The starting design is a 94-residue minibinder that lays its second helix against its target, a Gemmatimonadota protein described as a DSP-PTPase phosphatase fused to an NAD+ kinase domain. The target sequence shown may be just one domain of it.

Target sequence: MSDAFQALARVPNACRLLPNIVTGGQPSTADLEAFREAGGGIVLDLRDPMEPRPIDEPATAARLDLDYVVIPVAVGTMTDATLERIHGVLRDAGDRPVFVHCGSGSRVGGALLPFLMLEHGLEEEDAIGQAMRVGLRSADLLEWGLGYARRRSG

Starting binder sequence: MKVRVRQVEPDKEGSAELVRRLRRSGPPFSIREGNTLAFLVGDAKGNPILGFVDPETLEAVAYAVSGKKLTESRLRFLKYYAKFLVKYDRALRQ

Co-folded model of the target and the binder:
Amino acid sequence: MSDAFQALARVPNACRLLPNIVTGGQPSTADLEAFREAGGGIVLDLRDPMEPRPIDEPATAARLDLDYVVIPVAVGTMTDATLERIHGVLRDAGDRPVFVHCGSGSRVGGALLPFLMLEHGLEEEDAIGQAMRVGLRSADLLEWGLGYARRRSG
Amino acid sequence: MKVRVRQVEPDKEGSAELVRRLRRSGPPFSIREGNTLAFLVGDAKGNPILGFVDPETLEAVAYAVSGKKLTESRLRFLKYYAKFLVKYDRALRQ
């Protein structure tokens, strides 16, 4: 079986965050095909529903027998509940490969920063560093994730 | 650690070459220039923002290559990014 990260390596800002979790920006159809062939299970799409959609991702995922989950991250949905839903999908995946994406990876970085702190024990500065590596480029997204994690620490 | 970031005027003669060097360096798009860390942050449209942080004093300056004013939100992000780069640099020097 091919490595899921290598299968997705051409995705913009592709990054292996955890052994079973690959992050990135917008995939192509070929990227999703490669992900399935590498044992891929779940595609978690954080894009705003109003964004342009270069491919019919739900139809592609269905054809490939990938589990496709949409949890939009946008100004109106940057809430605790949104993070709880995202983290639930990641936790429930177990060892199944997960590809978490948005347009560029910035929203993924913001949403997964608290996951790393709360569920994987990373210190705050190390989690921020990983979020930057994933593609986080928004102070609002960073502060959303940090705020959530900080309220639950301690 | 607390990093301070303030906007300065663009360096008219050096920005384009520095942007090219930083793009070639790959993530995290930072290179050491003497005693400072030069770094590049692109916005969603690819417009370059250059920054320079002194890892000893924790003072940083930044500018949009276009000369546009940086928003408060952008300056806050640059503060986090500069802090990340200083931590990374300190780890490499140990």

In the middle of the interface, binder Phe77 rests on target Met132 and the stretch from Leu136 to Ala139, flanked by the binder's Tyr80, Tyr81 and Phe84. Around these rings, binder Arg76, Lys83 and Lys87 pair with acidic target residues. All structures and effects on binding are computed rather than measured, with a model scoring each interface. Each variant is made from the best design so far, called the reference, and compared with it. Every swap is in the binder.

What happens with p.Phe77Ser and p.Lys83Met together?

Phe77 covers the central patch around target Met132, and Lys83 forms a salt bridge with target Glu125. The variant is predicted to bind more weakly and is set aside. The model cannot place it reliably, so its contacts are unknown. Losing a large nonpolar ring, a charge pair or both could account for the drop.

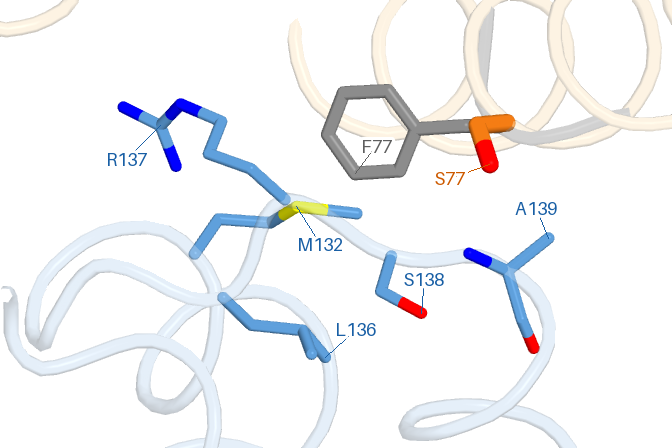
The p.Phe77Ser swap is laid onto the reference pose, with the old side chain gray, the new one orange, and target Met132 and Leu136 to Ala139 blue. Here and below, any dashes link polar atoms that lie close in one sampled model; the text follows the consensus of the predictions, so the two can differ.

How does the binder respond to p.Tyr80Asn with p.Tyr81Asp?

Tyr80 lies against target Leu142 and Glu143, hydrogen bonding to the latter, while Tyr81 touches target Met132. This pair scores below the reference, which stays. No dependable pose emerges. Two short polar side chains probably cover the nonpolar surface poorly, although their separate effects cannot be told apart.

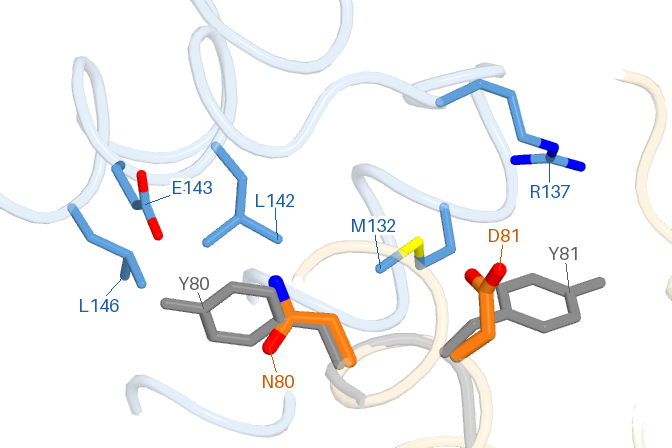
The p.Tyr80Asn and p.Tyr81Asp swaps are overlaid on the reference pose near target Met132, Leu142 and Glu143.

What about p.Phe77Gln combined with p.Tyr80Met?

Between them, the two original rings span target Met132, Leu136 to Ala139, Leu142 and Glu143. By the model, the variant is less likely to bind, and it is dropped. Its placement is uncertain. Methionine remains nonpolar, but glutamine brings a flexible amide to a patch that held a flat ring, which may be part of the cost.

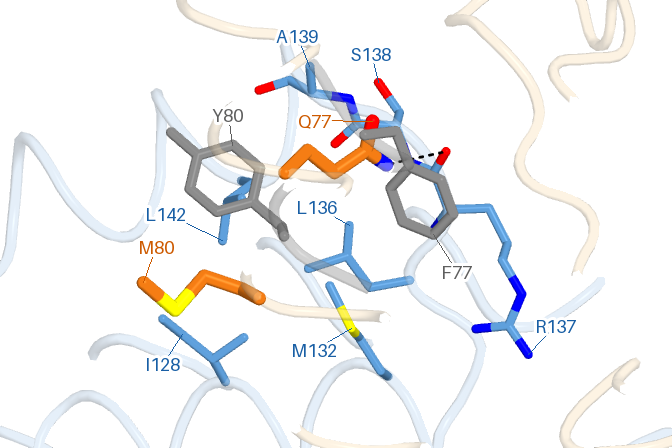
The p.Phe77Gln and p.Tyr80Met swaps appear with target Ile128, Met132, Leu136 to Ala139 and Leu142.

What does p.Phe77Tyr do by itself?

It adds a hydroxyl to the ring that sits on target Met132 and Leu136 to Ala139. The swap is predicted to be tolerated, scoring about the same, and the reference is unchanged. Tyrosine keeps those contacts and hydrogen bonds to the backbone of target Leu136, while binder Phe84 loses touch with target Met132. The gain and loss may roughly cancel in this setting.

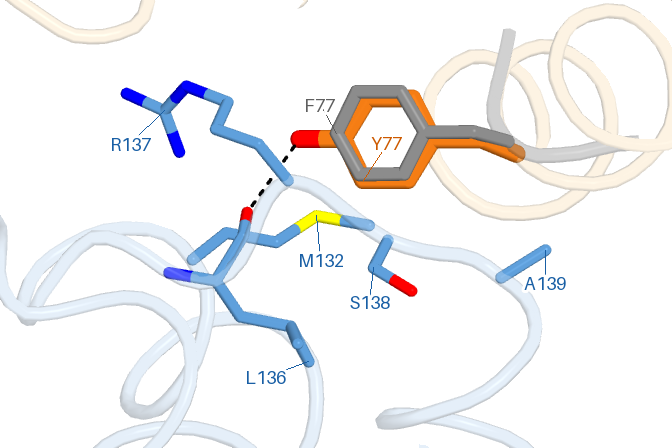
The p.Phe77Tyr swap is shown against target Met132 and Leu136 to Ala139.

How do p.Arg76Lys and p.Phe77Trp fare as a pair?

Arg76 touches target Ala139 and forms salt bridges with target Asp140 and Glu143, next to Phe77 on the central patch. The pair is inferior by the score and is not kept. There is no trustworthy pose to inspect. Since lysine preserves the charge, the bulk of tryptophan is a plausible cause, though this variant does not isolate it.

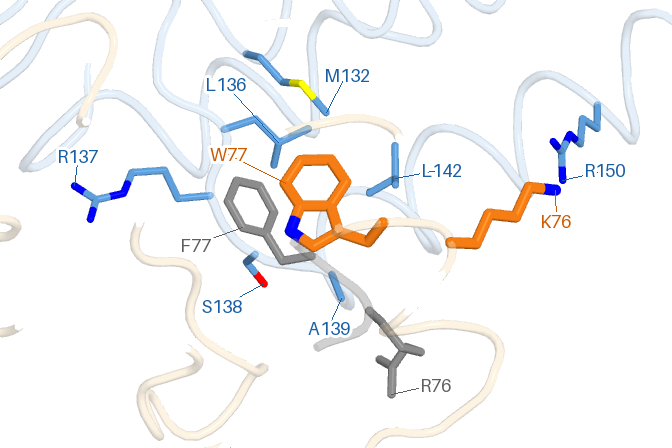
The p.Arg76Lys and p.Phe77Trp swaps are drawn with target Met132, Leu136 to Ala139, Leu142 and Arg150.

What follows from p.Arg76Ser alone?

The swap removes the arginine that reaches target Ala139, Asp140 and Glu143. The variant scores about level with the reference, so Arg76 stays. Serine makes no lasting contact, but binder Pro27 now meets target Asn13, and binder Phe29 and the Leu40 backbone engage target Arg137. These contacts may compensate, or the salt bridges may have been worth little, as is common where water competes for the charges.

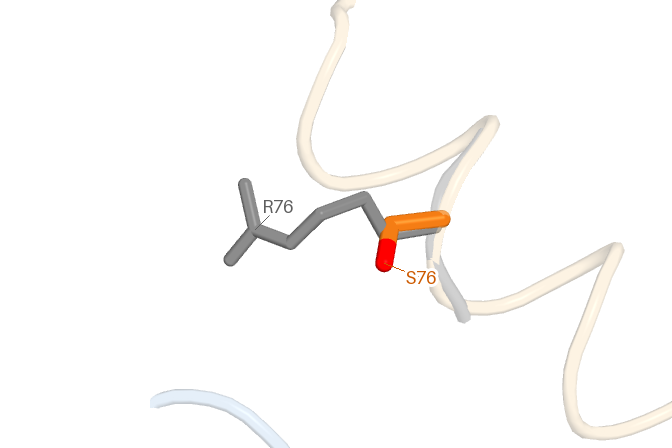
The p.Arg76Ser swap is shown with the old binder laid onto the new pose and no target residue near enough to draw.

What is the effect of p.Gly42Glu?

Gly42 lies in the binder's third strand and has no persistent contact with the target. The variant is predicted to bind more tightly and becomes the reference. Glu42 only grazes target Arg137 and Ser138, while binder Pro27, Phe29 and Phe84 gain contacts with target Asn13, Arg137 and Arg133, respectively. A negative charge near Arg137 may help, and replacing a flexible glycine may also steady the strand.

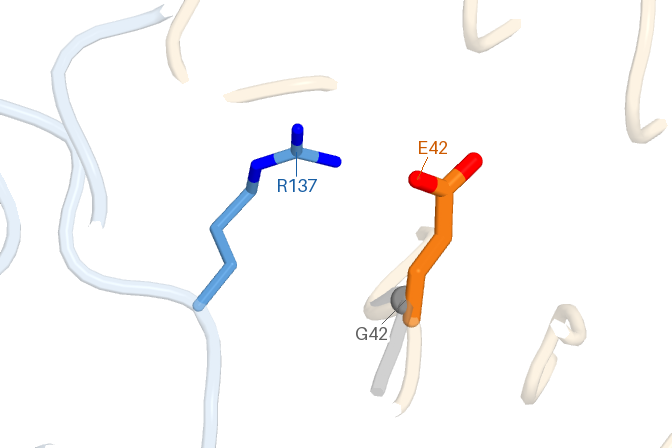
The p.Gly42Glu swap appears beside target Arg137, with the old binder laid onto the new pose.

With Glu42 in place, how does p.Phe77Tyr compare?

Phe77 now touches target Leu142 as well as Met132 and Leu136 to Ala139. Here the swap is predicted to be damaging, and phenylalanine remains. The model finds no convincing arrangement for the complex. Perhaps the ring now sits too snugly to admit a hydroxyl, a reminder that tolerance in one background need not carry over to another.

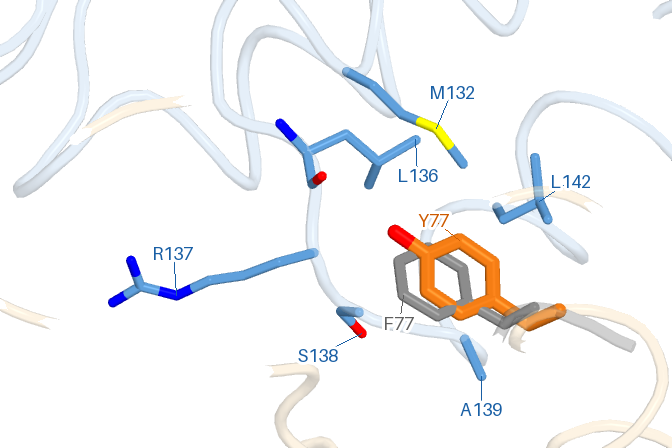
The p.Phe77Tyr swap is shown among target Met132, Leu136 to Ala139 and Leu142.

What comes of p.Arg74Ala together with p.Phe77Gln?

Arg74, which initially hydrogen bonds to the backbone of target Arg137, only brushes target Ala139 in this reference. Phe77 fills the patch between target Met132 and Leu142. The variant scores far below the reference and is discarded. Its pose is unresolved, but the ring has much more contact to lose than the arginine, making its removal the likelier cause.

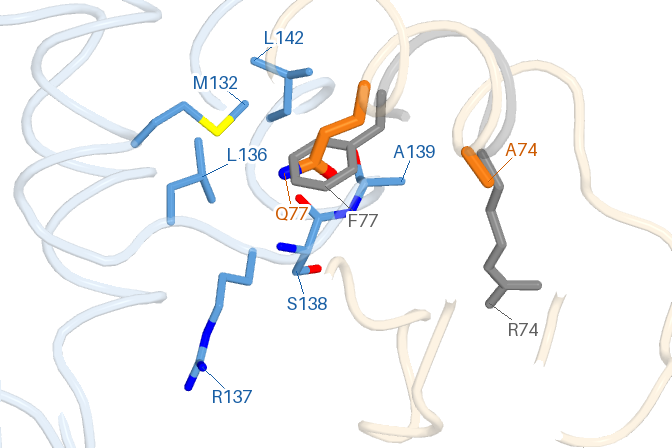
The p.Arg74Ala and p.Phe77Gln swaps appear with target Met132, Leu136 to Ala139 and Leu142.

Where do p.Glu42Gly and p.Ala44Gly leave the design?

Glu42 lightly touches target Arg137 and Ser138, while Ala44, in the adjoining binder loop, has no regular partner. The model rates this variant far less likely to bind, so both residues stay. No reliable pose is available. Undoing the glutamate swap presumably gives back its benefit, and a second glycine may loosen the strand and loop further.

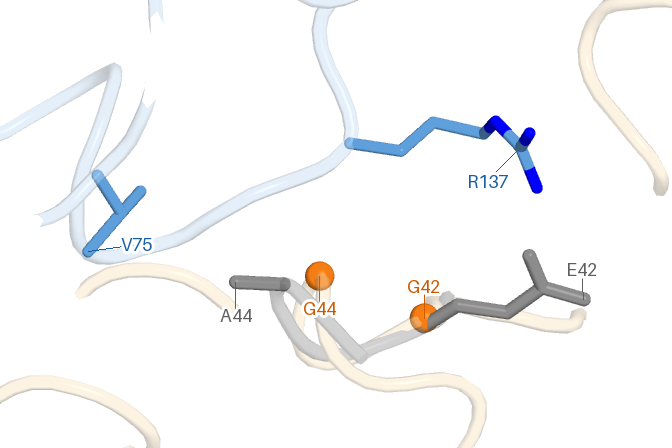
The p.Glu42Gly and p.Ala44Gly swaps are laid onto the reference pose near target Val75 and Arg137.

How does p.Val41Trp with p.Lys83His turn out?

Val41, in the third strand, just reaches target Arg137, and Lys83 pairs with target Glu125. Weaker binding is predicted, and the reference holds. The new contacts cannot be read with confidence. Tryptophan might crowd the target loop, and histidine, mostly uncharged at neutral pH, is a poor substitute in a salt bridge. Either could be responsible.

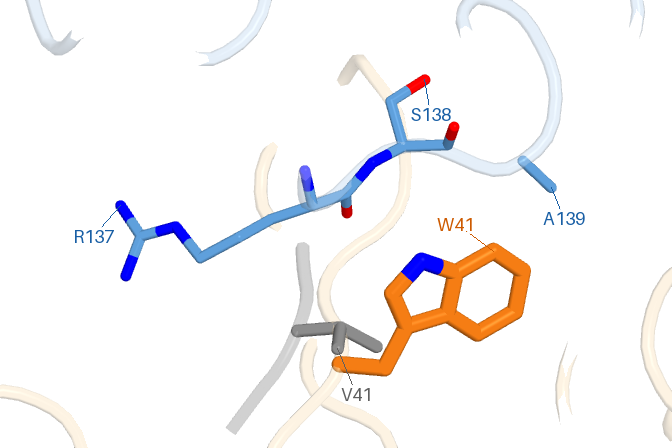
The p.Val41Trp swap is drawn beside target Arg137, Ser138 and Ala139.

And if the swaps are p.Lys83Met and p.Phe84Trp?

Lys83 supplies the charge opposite target Glu125, while Phe84 leans on target Met132 and Arg133. By the score this combination is inferior, and it goes no further. It yields no clear pose. Every variant that replaces Lys83 scores lower, suggesting that its salt bridge matters, but each carries a second swap, here a larger ring that may fit poorly.

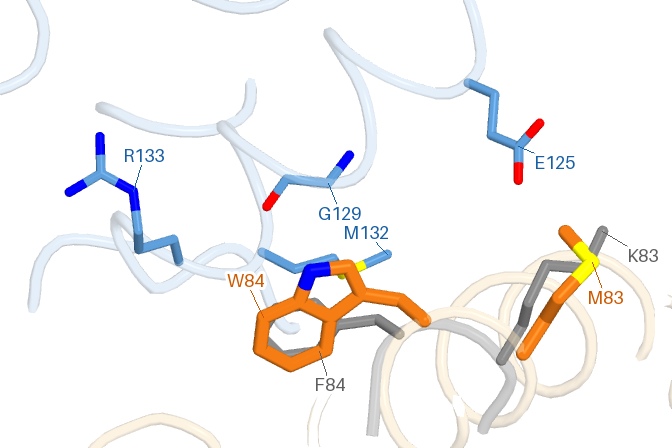
The p.Lys83Met and p.Phe84Trp swaps are shown with target Glu125, Gly129, Met132 and Arg133.

What does p.Ser73Lys change?

Ser73, on the second helix, makes only glancing contact with target Ala139 and Glu143. The swap is predicted to be advantageous and is carried forward. Lysine lies against target Ala139 and forms a salt bridge with target Asp140. Binder Arg74 also pairs with that aspartate, though Phe77 loses contact with target Leu136. A long, positive side chain seems to reach an acidic patch that serine cannot use.

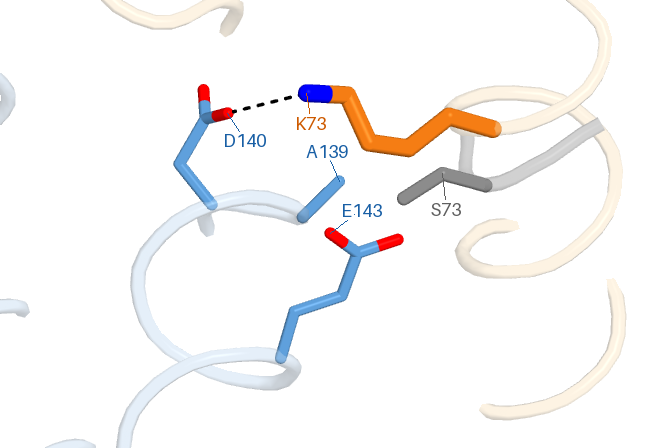
The p.Ser73Lys swap appears with target Ala139, Asp140 and Glu143.

How do p.Pro27Val and p.Tyr80Arg perform together?

In this reference, Pro27 sits in a loop against target Asn13 and Val134, and Tyr80 rests on target Ile128 and Leu142. The variant is superior by the score and takes over as the reference. The local contacts do not explain why: Val27 hardly meets Asn13, and Arg80 comes near the like charge of target Arg150.

Elsewhere, the binder's Ala44 backbone gains a hydrogen bond to target Asp140, and binder Phe29 moves from target Asn13 and Arg137 to Arg133. Target Arg137 also loses binder Val41 and acquires a positive neighbour in binder Arg23. The benefit may lie in this wider rearrangement, and neither swap can be credited alone.

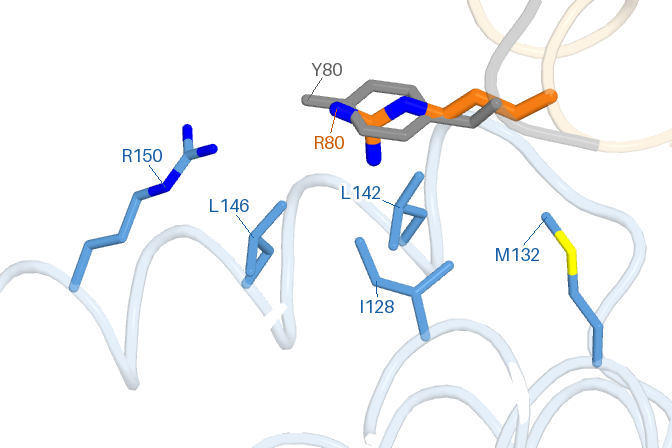
The p.Tyr80Arg swap is shown among target Ile128, Met132, Leu142, Leu146 and Arg150.

What results from p.Arg74Glu with p.Phe84Tyr?

Arg74 touches target Ala139 and pairs with target Asp140, while Phe84 covers target Met132 and Arg133. This variant scores above the reference and replaces it. Glu74 merely skims Ala139, and Tyr84 keeps a ring on Met132. Binder Val27 now settles against target Asn13 and Arg133, with a backbone hydrogen bond to Asn13. Meanwhile, binder Phe29 leaves target Arg133, binder Tyr81 leaves target Arg137, and the Ala44 hydrogen bond disappears. Closer seating of the Val27 loop may outweigh these losses, but which swap brings it about is unknown.

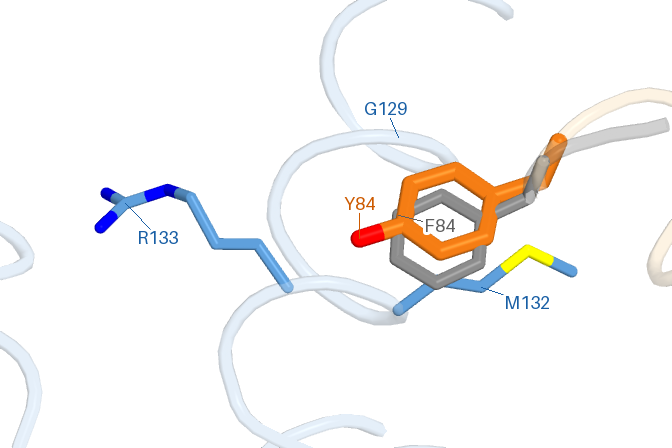
The p.Phe84Tyr swap is drawn with target Gly129, Met132 and Arg133.

What do p.Ala44Thr and p.Phe77Gln do in combination?

Ala44 now rests on target Asp140, and Phe77 on target Met132, Arg137 to Ala139 and Leu142. The variant is predicted to bind much more weakly and is rejected. Thr44 holds no stable contact, and Gln77 retains only Ala139. The binder shifts, so its Val27 leaves target Asn13, while its Leu22, Ser25 and Phe29 meet target Arg137, Asn13 and Met132, respectively. Losing the central ring probably unseats the helix, although threonine may contribute.

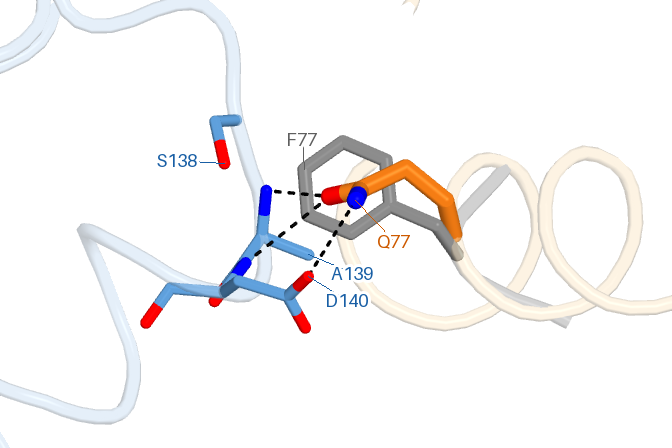
The p.Phe77Gln swap appears near target Ser138, Ala139 and Asp140, with the old binder laid onto the new pose.

The best design overall carries p.Pro27Val, p.Gly42Glu, p.Ser73Lys, p.Arg74Glu, p.Tyr80Arg and p.Phe84Tyr. It scores far above the start, and its interface is modelled with confidence.

Final binder sequence: MKVRVRQVEPDKEGSAELVRRLRRSGVPFSIREGNTLAFLVEDAKGNPILGFVDPETLEAVAYAVSGKKLTEKELRFLKRYAKYLVKYDRALRQ

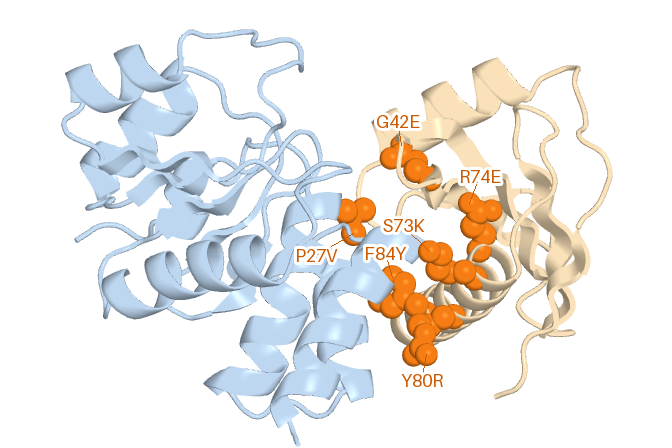
The whole final complex shows the target in pale blue and the binder in pale orange, with side chains that differ from the start as orange spheres.

What, then, does this target want from a binder?

The predictions favor phenylalanine at binder position 77, seated on target Met132, Arg137 to Ala139 and Leu142, with rings at binder positions 81 and 84 also covering Met132. Around this core they favor matched charges. In the final model, binder Lys73 pairs with target Asp140 and Glu143, and binder Lys87 with target Glu125. Binder Glu42 holds target Arg137 through both a salt bridge and a hydrogen bond between backbones. Binder Phe29 and Val41 add nonpolar contact with that arginine, and the Val27 loop meets target Asn13. Of the retained swaps, only those giving Glu42 and Lys73 show a predicted benefit on their own.

There is more freedom at binder position 76, which tolerates serine, and at 74 and 80, which accept glutamate and arginine alongside other swaps. The predictions argue against replacing Phe77, where even tyrosine is neutral at best. On the weaker evidence of paired swaps, they also disfavor short polar residues at 80 and 81, glycines at 42 and 44, tryptophan at 41 or 84, and giving up Lys83.